# Side-chain replacements at the interface of a minibinder and a DUF2059 protein

## The starting interface

The starting design was a three-helix minibinder of 65 residues, directed against a DUF2059 domain-containing protein from a Myxococcales bacterium. The target sequence may cover only one domain of that protein.

Target: MGALSDKLLGDSRTKVEADCVRVIEDEVASKRGATGLAVKAAFKMITAFKRDIVPDAVHHLLPDFVTQLEPIYAEFTAAGSGDIASYCTRNGDRIAEALLGITDQRAESSKHGTLVKAYKKLRPQGKKHVEAAMPRIGAMLAANGC

Starting design: SERERAKRAVRSVLAEVRAVAKRAKENGDDGSEDLEELVEAFAFLFLRPSGNEEAADEFEKVLKE

Folding the sequences together gives this model.
């Protein structure tokens, strides 16, 4: 159990999960062009399977994501200056890669080969989308005591 | 049934995305050729972690139609 886990998975966890859902929803809403139409259609599709699919996914993934971010958060706190939101933006490449490490692990154990192939093909674009979300991710962390 | 409703929604969304991708490709937007795969990657990200393996199975079946 680390310092980031104490802040995000303790008493505040329900709020943190809701804030994560809002980050995802806001990022989806912000996408434009043909890519934006496809992302919004995909979001609509997964919600059609189950209304709470996005909150459920956040609930299941958050502990793993927090674990991956612990070393980066430790570096931030050790530096002793600045705010987490600016830190996330400056380190967006590392943070995006750490988060994608969890989905990479899930791809390695998945039997859904067609979906896995698509994930692996689009991982570079996915990383860019995660990097673009860093301002919202950083703001969410700041709002939850980080 | 709710399951059949979900399958129809998947088919409808896939048809919409395929049409968007086709139109974008015809307009020379190279990034748009990956739009169907974007939906597939999205399904991987969200349908599996929620404990909804059956939804992921059904989505892959519809893709192969």
């Amino acid at each position: 159990m680390g310092a980031l886990s104490d802040k995000l998975l303790g008493d505040s966890r329900t709020k943190v999960e809701a804030d994560c859902v809002r980050v995802i929803e806001d990022e989806v809403a912000s996408k434009r062009g043909a890519t934006g139409l496809a992302v919004k259609a995909a979001f609509k599709m997964i919600t059609a399977f189950k209304r709470d699919i996005v909150p459920d996914a956040v609930h299941h993934l958050l502990p793993d994501f927090v674990t991956q971010l612990e070393p980066i958060y430790a570096e931030f706190t050790a530096a002793g200056s600045g705010d987490i939101a600016s830190y996330c933006t400056r380190n967006g490449d590392r943070i995006a890669e750490a988060l994608l490490g969890i989905t990479d692990q899930r791809a390695e154990s998945s039997k859904h080969g067609t979906l896995v192939k698509a994930y692996k093909k689009l991982r570079p674009q996915g990383k860019k989308h995660v990097e673009a979300a860093m301002p919202r991710i950083g703001a969410m962390l700041a709002a939850n005591g980080c | 049934s709710e399951r059949e409703r979900a399958k129809r929604a998947v088919r409808s969304v896939l048809a919409e995305v395929r049409a968007v991708a086709k139109r974008a490709k015809e307009n020379g937007d190279d990034g748009s050729e990956d739009l169907e795969e974007l939906v597939e990657a999205f399904a991987f990200l969200f349908l599996r972690p929620s404990g909804n393996e059956e939804a992921a199975d059904e989505f892959e079946k519809v893709l192969k139609e």

All structures and effects described here are predictions from a structural model, plausible but not verified by measurement.

Binder helix 2 made most of the interface. Its F42 and F46 lay on a hydrophobic surface around target V39, I46 and V54, while its F44 and L45 reached toward target Y119. Helix 1 lay over target A41, M45 and F49, and helix 3 ran from target F49 to H112 and L115.

In each round, a script made one or more replacements in the best binder so far, called the reference, and the variant was compared with it.

## The helix 2 face and its flanks

Round 1 combined F44L, L47F and A55I. Binder F44 had rested against target R106, A107, L115, V116 and Y119, L47 against target F49 and I53, and A55 against target F49. The model said the combination weakened the interface. It could not place the variant reliably, so the new contacts were unknown. Lost aromatic surface and crowding near target F49 were both possible causes.

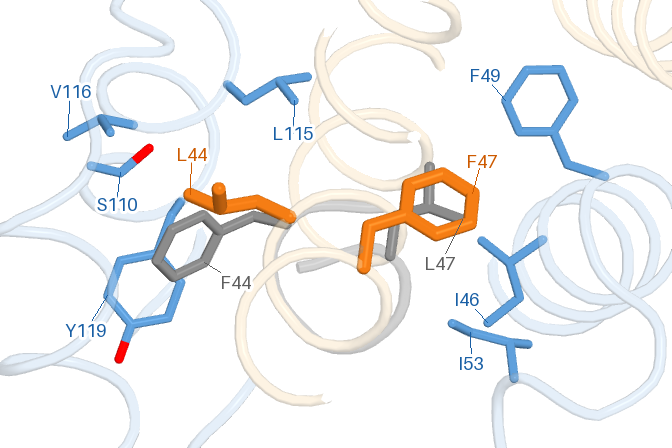
F44L and L47F are shown near target F49, I53, L115 and Y119, with old side chains in gray, new ones in orange and target residues in blue. Throughout, dashed lines are the polar contacts of just the one model drawn; a bond that most other predictions lack is treated as absent in the text.

Round 2 made D29E, F44W and D57N. Binder D29 had grazed target A34 from a loop, F44 had occupied the patch around target L115 and Y119, and D57 had hydrogen-bonded to target H112. The set was likely a setback, and no dependable binding geometry emerged. Both variants that altered F44 had fared poorly, suggesting that phenylalanine suited the starting pose, but neither isolated it.

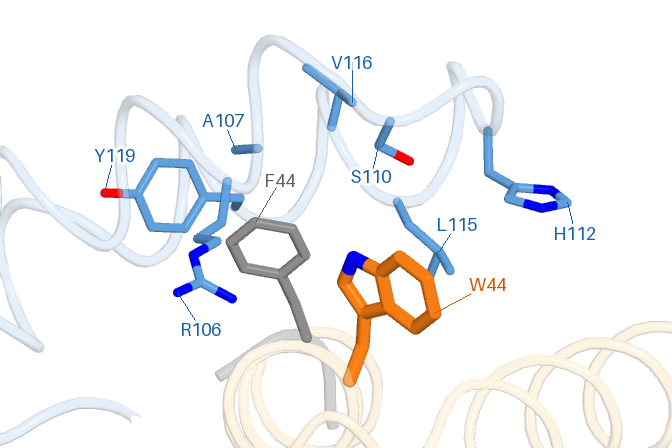
F44W is shown among target R106, A107, H112, L115 and Y119.

Round 3 paired A6P with F42S. Binder A6 had touched target F49, and F42 had covered target V39, A42, F43 and I46. By the model's reckoning, the variant was a weaker binder than the reference. Its position on the target was uncertain. Proline could have disturbed helix 1, or serine could have left a hydrophobic patch uncovered.

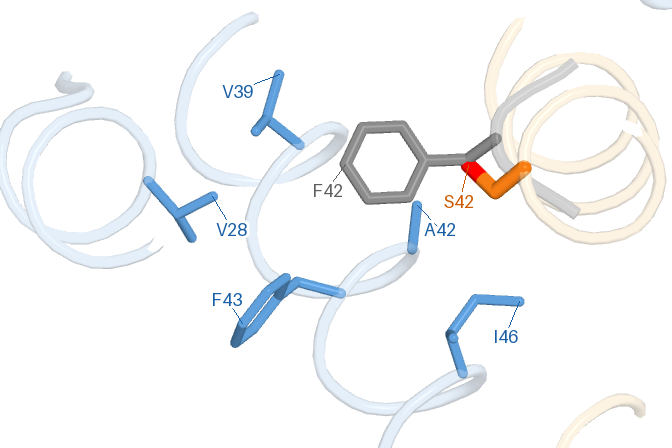
F42S is shown beside target V39, A42, F43 and I46.

Round 4 tested A6E alone, changing the alanine that touched target F49. The model said this greatly weakened the interface, and it offered no trustworthy pose. One possible reason was that, in the starting design, the replacement put a charge beside an aromatic ring without a compensating interaction.

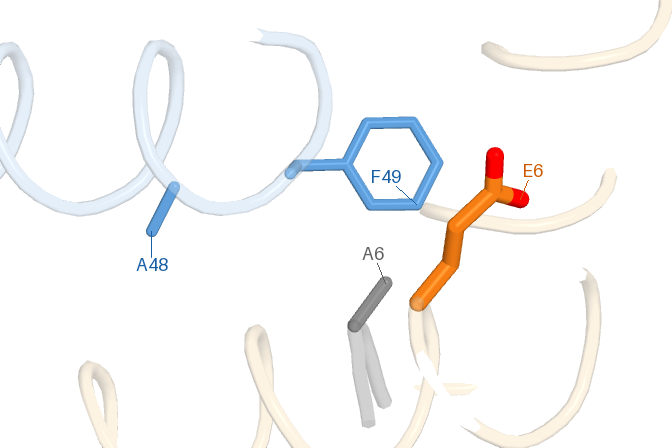
A6E is shown next to target A48 and F49.

Round 5 made A41I in helix 2, where the alanine had sat against target A118. The replacement was likely a large setback. The variant could not be placed with confidence. Facing alanines let helices approach closely, so the starting pose may have had no room for a β-branched side chain.

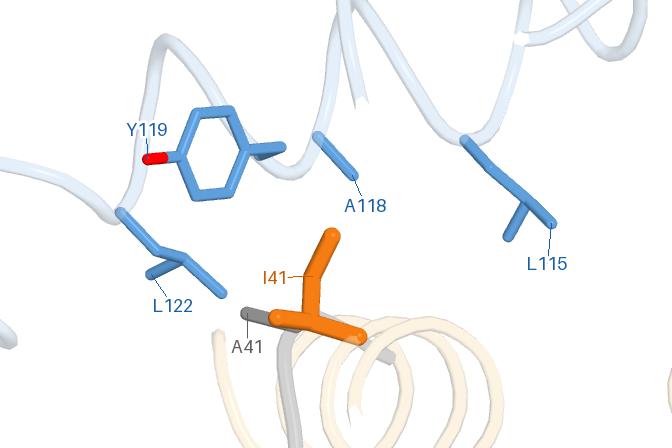
A41I is shown with target L115, A118, Y119 and L122.

Round 6 made F46H. The phenylalanine had nestled among target I24, I46, V54 and A57. By the model's reckoning, the variant bound more weakly than the reference, and its pose was unresolved. Histidine keeps a flat ring but is smaller and more polar, which probably suited these nonpolar surroundings poorly.

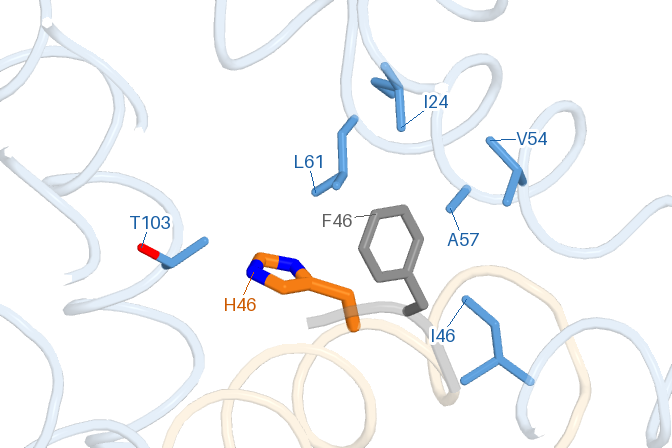
F46H, with the variant laid onto the earlier design's pose, is shown among target I24, I46, V54 and A57.

Round 7 made K64P near the end of helix 3, where the lysine had only brushed target T114. The model said the interface was weakened, and no reliable arrangement was found. So marginal a contact did not explain the result. Proline lacks a backbone amide hydrogen and may have frayed the helix.

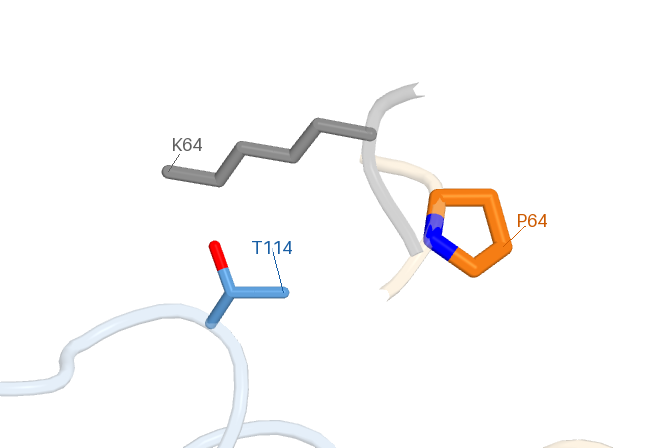
K64P is shown beside target T114.

Round 8 combined A55V and L63A in helix 3. Binder A55 had touched target F49, and L63 had made glancing contact with target T114 and L115. The pair was likely a large setback, again without a dependable pose. As in round 1, a β-branched residue at position 55 may have crowded target F49, although shortening L63 could also have loosened the binder's own fold. The starting design remained the reference.

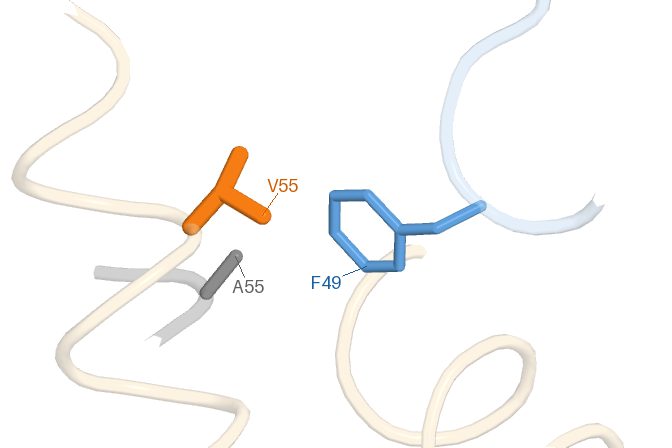
A55V is shown against target F49.

## The two ends of helix 2

Round 9 made P49I. The proline had lain against target A57 and L61, with a backbone hydrogen bond to target H60. By the model's reckoning, the variant was a stronger binder, and it became the reference.

The pose shifted, and I49 instead met target T103, R106 and Y119, with a backbone hydrogen bond to R106. Binder V13, L14 and V39 gained contacts with target K44, M45 and A38, respectively, while binder E37, L38 and A41 lost their packing against target K121, V39 and A118. Removing proline may have relaxed the end of the helix, and isoleucine offered more nonpolar surface.

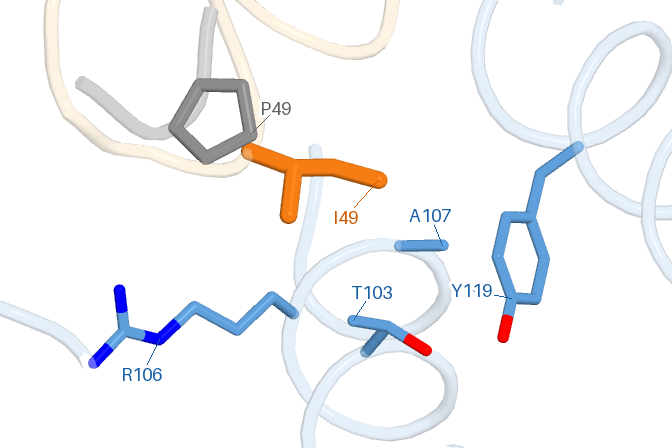
P49I, with the old binder laid onto the new pose, is shown near target T103, R106, A107 and Y119.

Round 10 combined G31H, L38S and F42L. Binder G31 had made no consistent contact, L38 had touched target L122, and F42 had rested on target A42 and F43. The model said the set strengthened the interface, and all three replacements were carried forward.

Binder L42 lay across target A38, V39 and A42, whereas H31 and S38 only skimmed target A34 and A38. Binder E16 gained a salt bridge to target K44, and L35 reached target L37. Binder F46, L47 and I49 lost contact with target F43, I46 and Y119, respectively. Leucine may have fitted the shifted pose better, and replacing glycine may have steadied the helix, but the effects could not be separated.

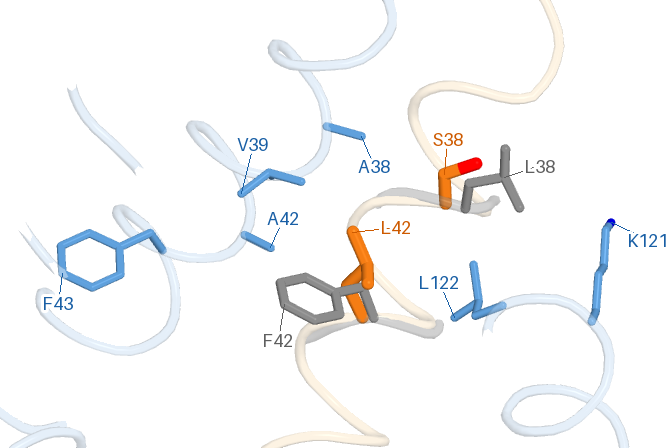
F42L and L38S are shown with target A38, V39, A42, F43 and L122.

Round 11 paired L45H with I49L. Binder L45 had contacted target L115 and Y119, and I49 had contacted target T103 and R106. The pair was likely a setback. Both new residues kept those partners, the backbone hydrogen bond persisted, and binder L47 regained target I46, so the contacts did not explain the loss. The polarity of histidine or the different shape of leucine may have made a poorer fit.

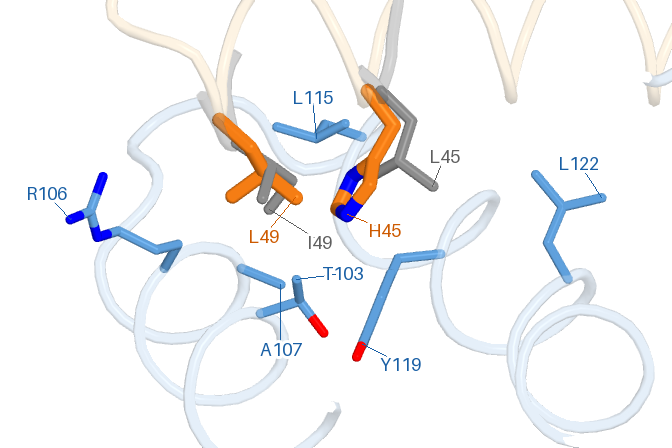
I49L and L45H are shown near target T103, R106, L115 and Y119.

## Helices 1 and 3

Round 12 made V10G, at a valine that had lain against target M45 and F49. By the model's reckoning, the variant was a far weaker binder than the reference. Glycine lost target M45 and scarcely reached F49, although binder L47 picked up target I46. The replacement probably left a gap in the hydrophobic packing and made helix 1 more flexible.

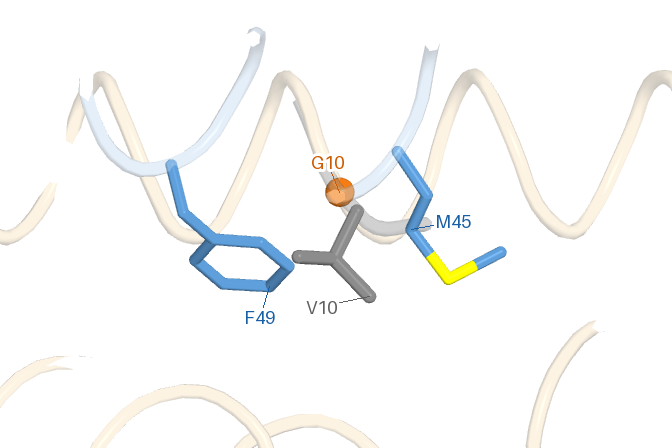
V10G is shown beside target M45 and F49.

Round 13 made A56V, at an alanine that no longer had a steady partner on the target. The model said the interface was left about as strong, and the replacement was not kept. Binder V56 reached target H112, and F46, L47 and R48 gained target A42, I46 and S110, respectively. However, binder L45 lost target L115, and F46 lost target I53 and V54. The gains and losses may have cancelled.

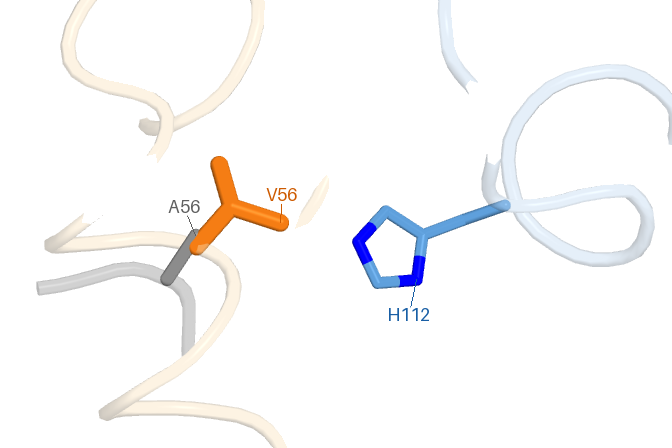
A56V is shown next to target H112.

Round 14 combined A9F and I49V. Binder A9 had touched target A48, and I49 had rested on target T103 and R106. The combination was likely a setback. Binder F9 reached target K44 as well as A48, V49 kept the isoleucine's partners, and L35 and L47 gained target A34 and I46. These contacts gave no clear cause. Together with round 11, the result hinted that isoleucine filled its site better than similar residues, though neither round isolated that change.

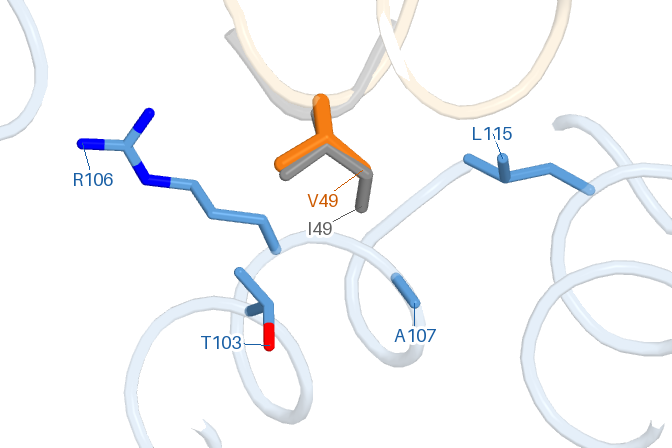
I49V is shown with target T103, R106, A107 and L115.

Round 15 made V13A, where the valine had contacted target K44 and M45. The model said the interface was greatly weakened. Alanine kept target M45 but no longer reached K44. Because alanine favors helices, lost packing was a likelier cause than a damaged fold.

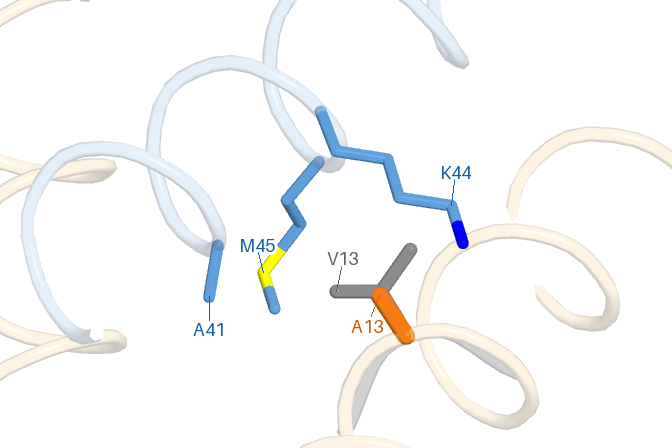
V13A is shown near target A41, K44 and M45.

Round 16 paired A6E with V62I. Binder A6 had touched target F49, while V62 had made no lasting contact. By the model's reckoning, the variant was a far stronger binder, and it became the reference.

Binder E6 stayed against target F49 and formed a salt bridge with target K50, while I62 also reached F49. Target K50 gained a further salt bridge from binder E58 and packing from A55. Charge pairing and fuller burial of the ring plausibly accounted for the gain. A6E alone had been strongly unfavorable in round 4, so the difference could have come from V62I, the shifted pose or the other intervening replacements.

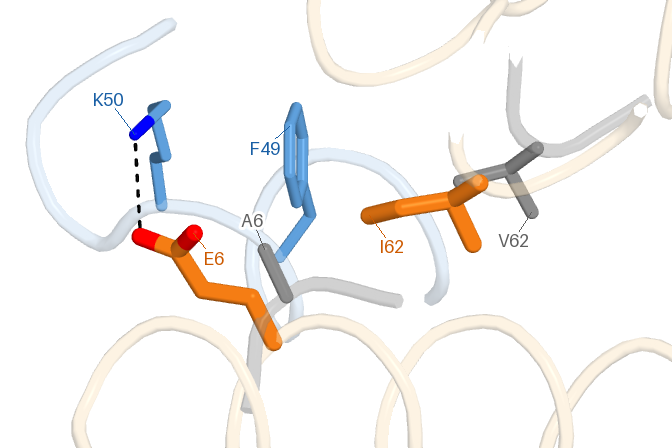
A6E and V62I are shown around target F49 and K50.

## The edge along target H112 to A118

Round 17 combined A9K and R48F. Binder A9 had touched target A48, and R48 had lain along target H112 and L115. The pair was likely a large setback. Binder K9 kept target A48, and F48 met target R106, A107, S110 and L115. However, binder E6 lost its salt bridge to target K50, and L45 and I49 lost packing against target L115 and R106. The new ring may have displaced its neighbors, and K9, a helical turn from E6, may have competed for its charge.

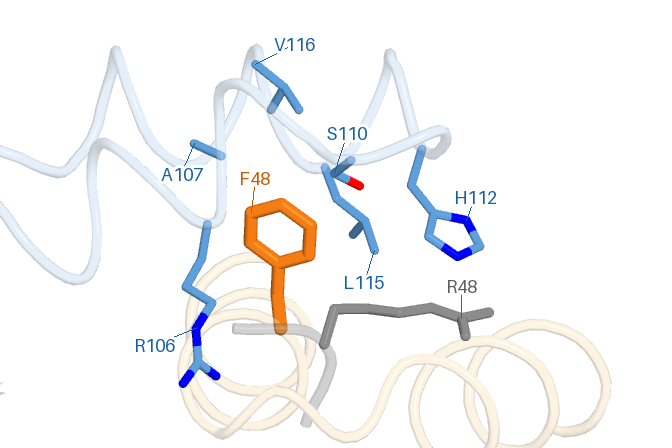
R48F is shown among target R106, A107, S110, H112 and L115.

Round 18 made A41M, at an alanine that by then had no consistent target contact. By the model's reckoning, the variant was about as good a binder as the reference, and it was not carried forward. Methionine reached target A118, apparently to little effect. Unlike isoleucine in round 5, it was tolerated, perhaps because it is flexible or because the shifted pose left more room.

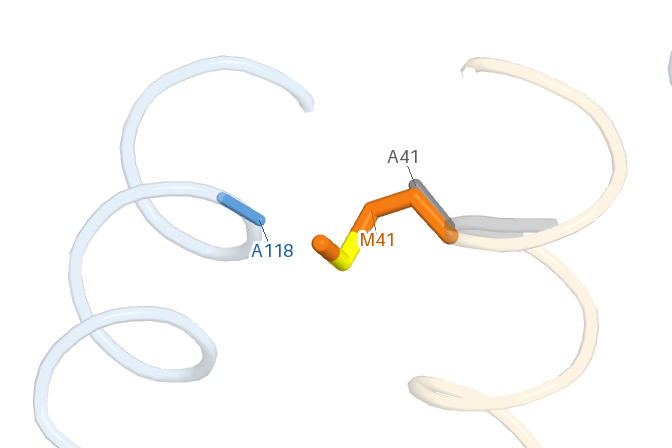
A41M is shown beside target A118.

## The interface as a whole

The best design came from round 16 and carried A6E, G31H, L38S, F42L, P49I and V62I. It was predicted to bind far better than the starting design, and its interface was modelled with confidence.

Final design: SEREREKRAVRSVLAEVRAVAKRAKENGDDHSEDLEESVEALAFLFLRISGNEEAADEFEKILKE

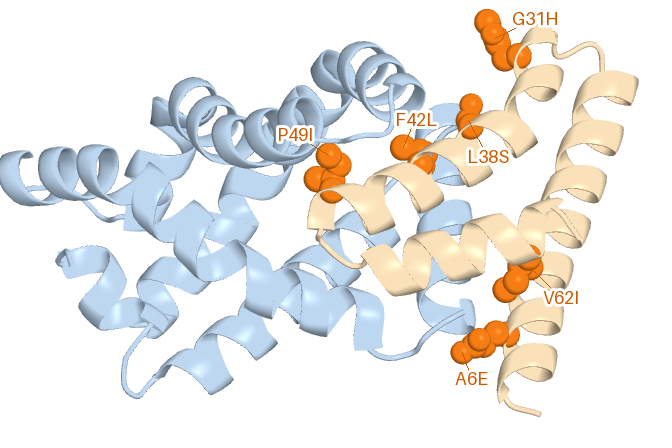
The whole final complex is shown with the target in pale blue, the binder in pale orange and the side chains that differ from the start as orange spheres.

The predictions favored hydrophobic cover over target M45 and F49, supplied by binder V10, V13, L14, F59 and I62. Along helix 2, they favored aliphatic residues at positions 35, 39 and 42 around target A38, and phenylalanine at position 46 against target I46, I53, V54 and A57. Isoleucine at position 49, against target T103, R106 and A107, was the only replacement predicted to help on its own. The best design also kept F44, L45 and R48 against target L115. At the rim, it matched glutamates to lysines, with binder E6 and E58 facing target K50 and E16 facing target K44, although these pairings arose in rounds with several replacements.

The predictions disfavored shrinking binder V10 or V13, putting a polar ring at position 46 and introducing proline into a helix. Variants with β-branched residues at positions 41 or 55 fared poorly in the starting design, as did glutamate at position 6, which was favored only in a design where it reached target K50. Extra contacts from positions 41 and 56 brought no predicted gain. Overall, the model preferred a well-filled hydrophobic center bordered by acidic side chains within reach of the target's lysines.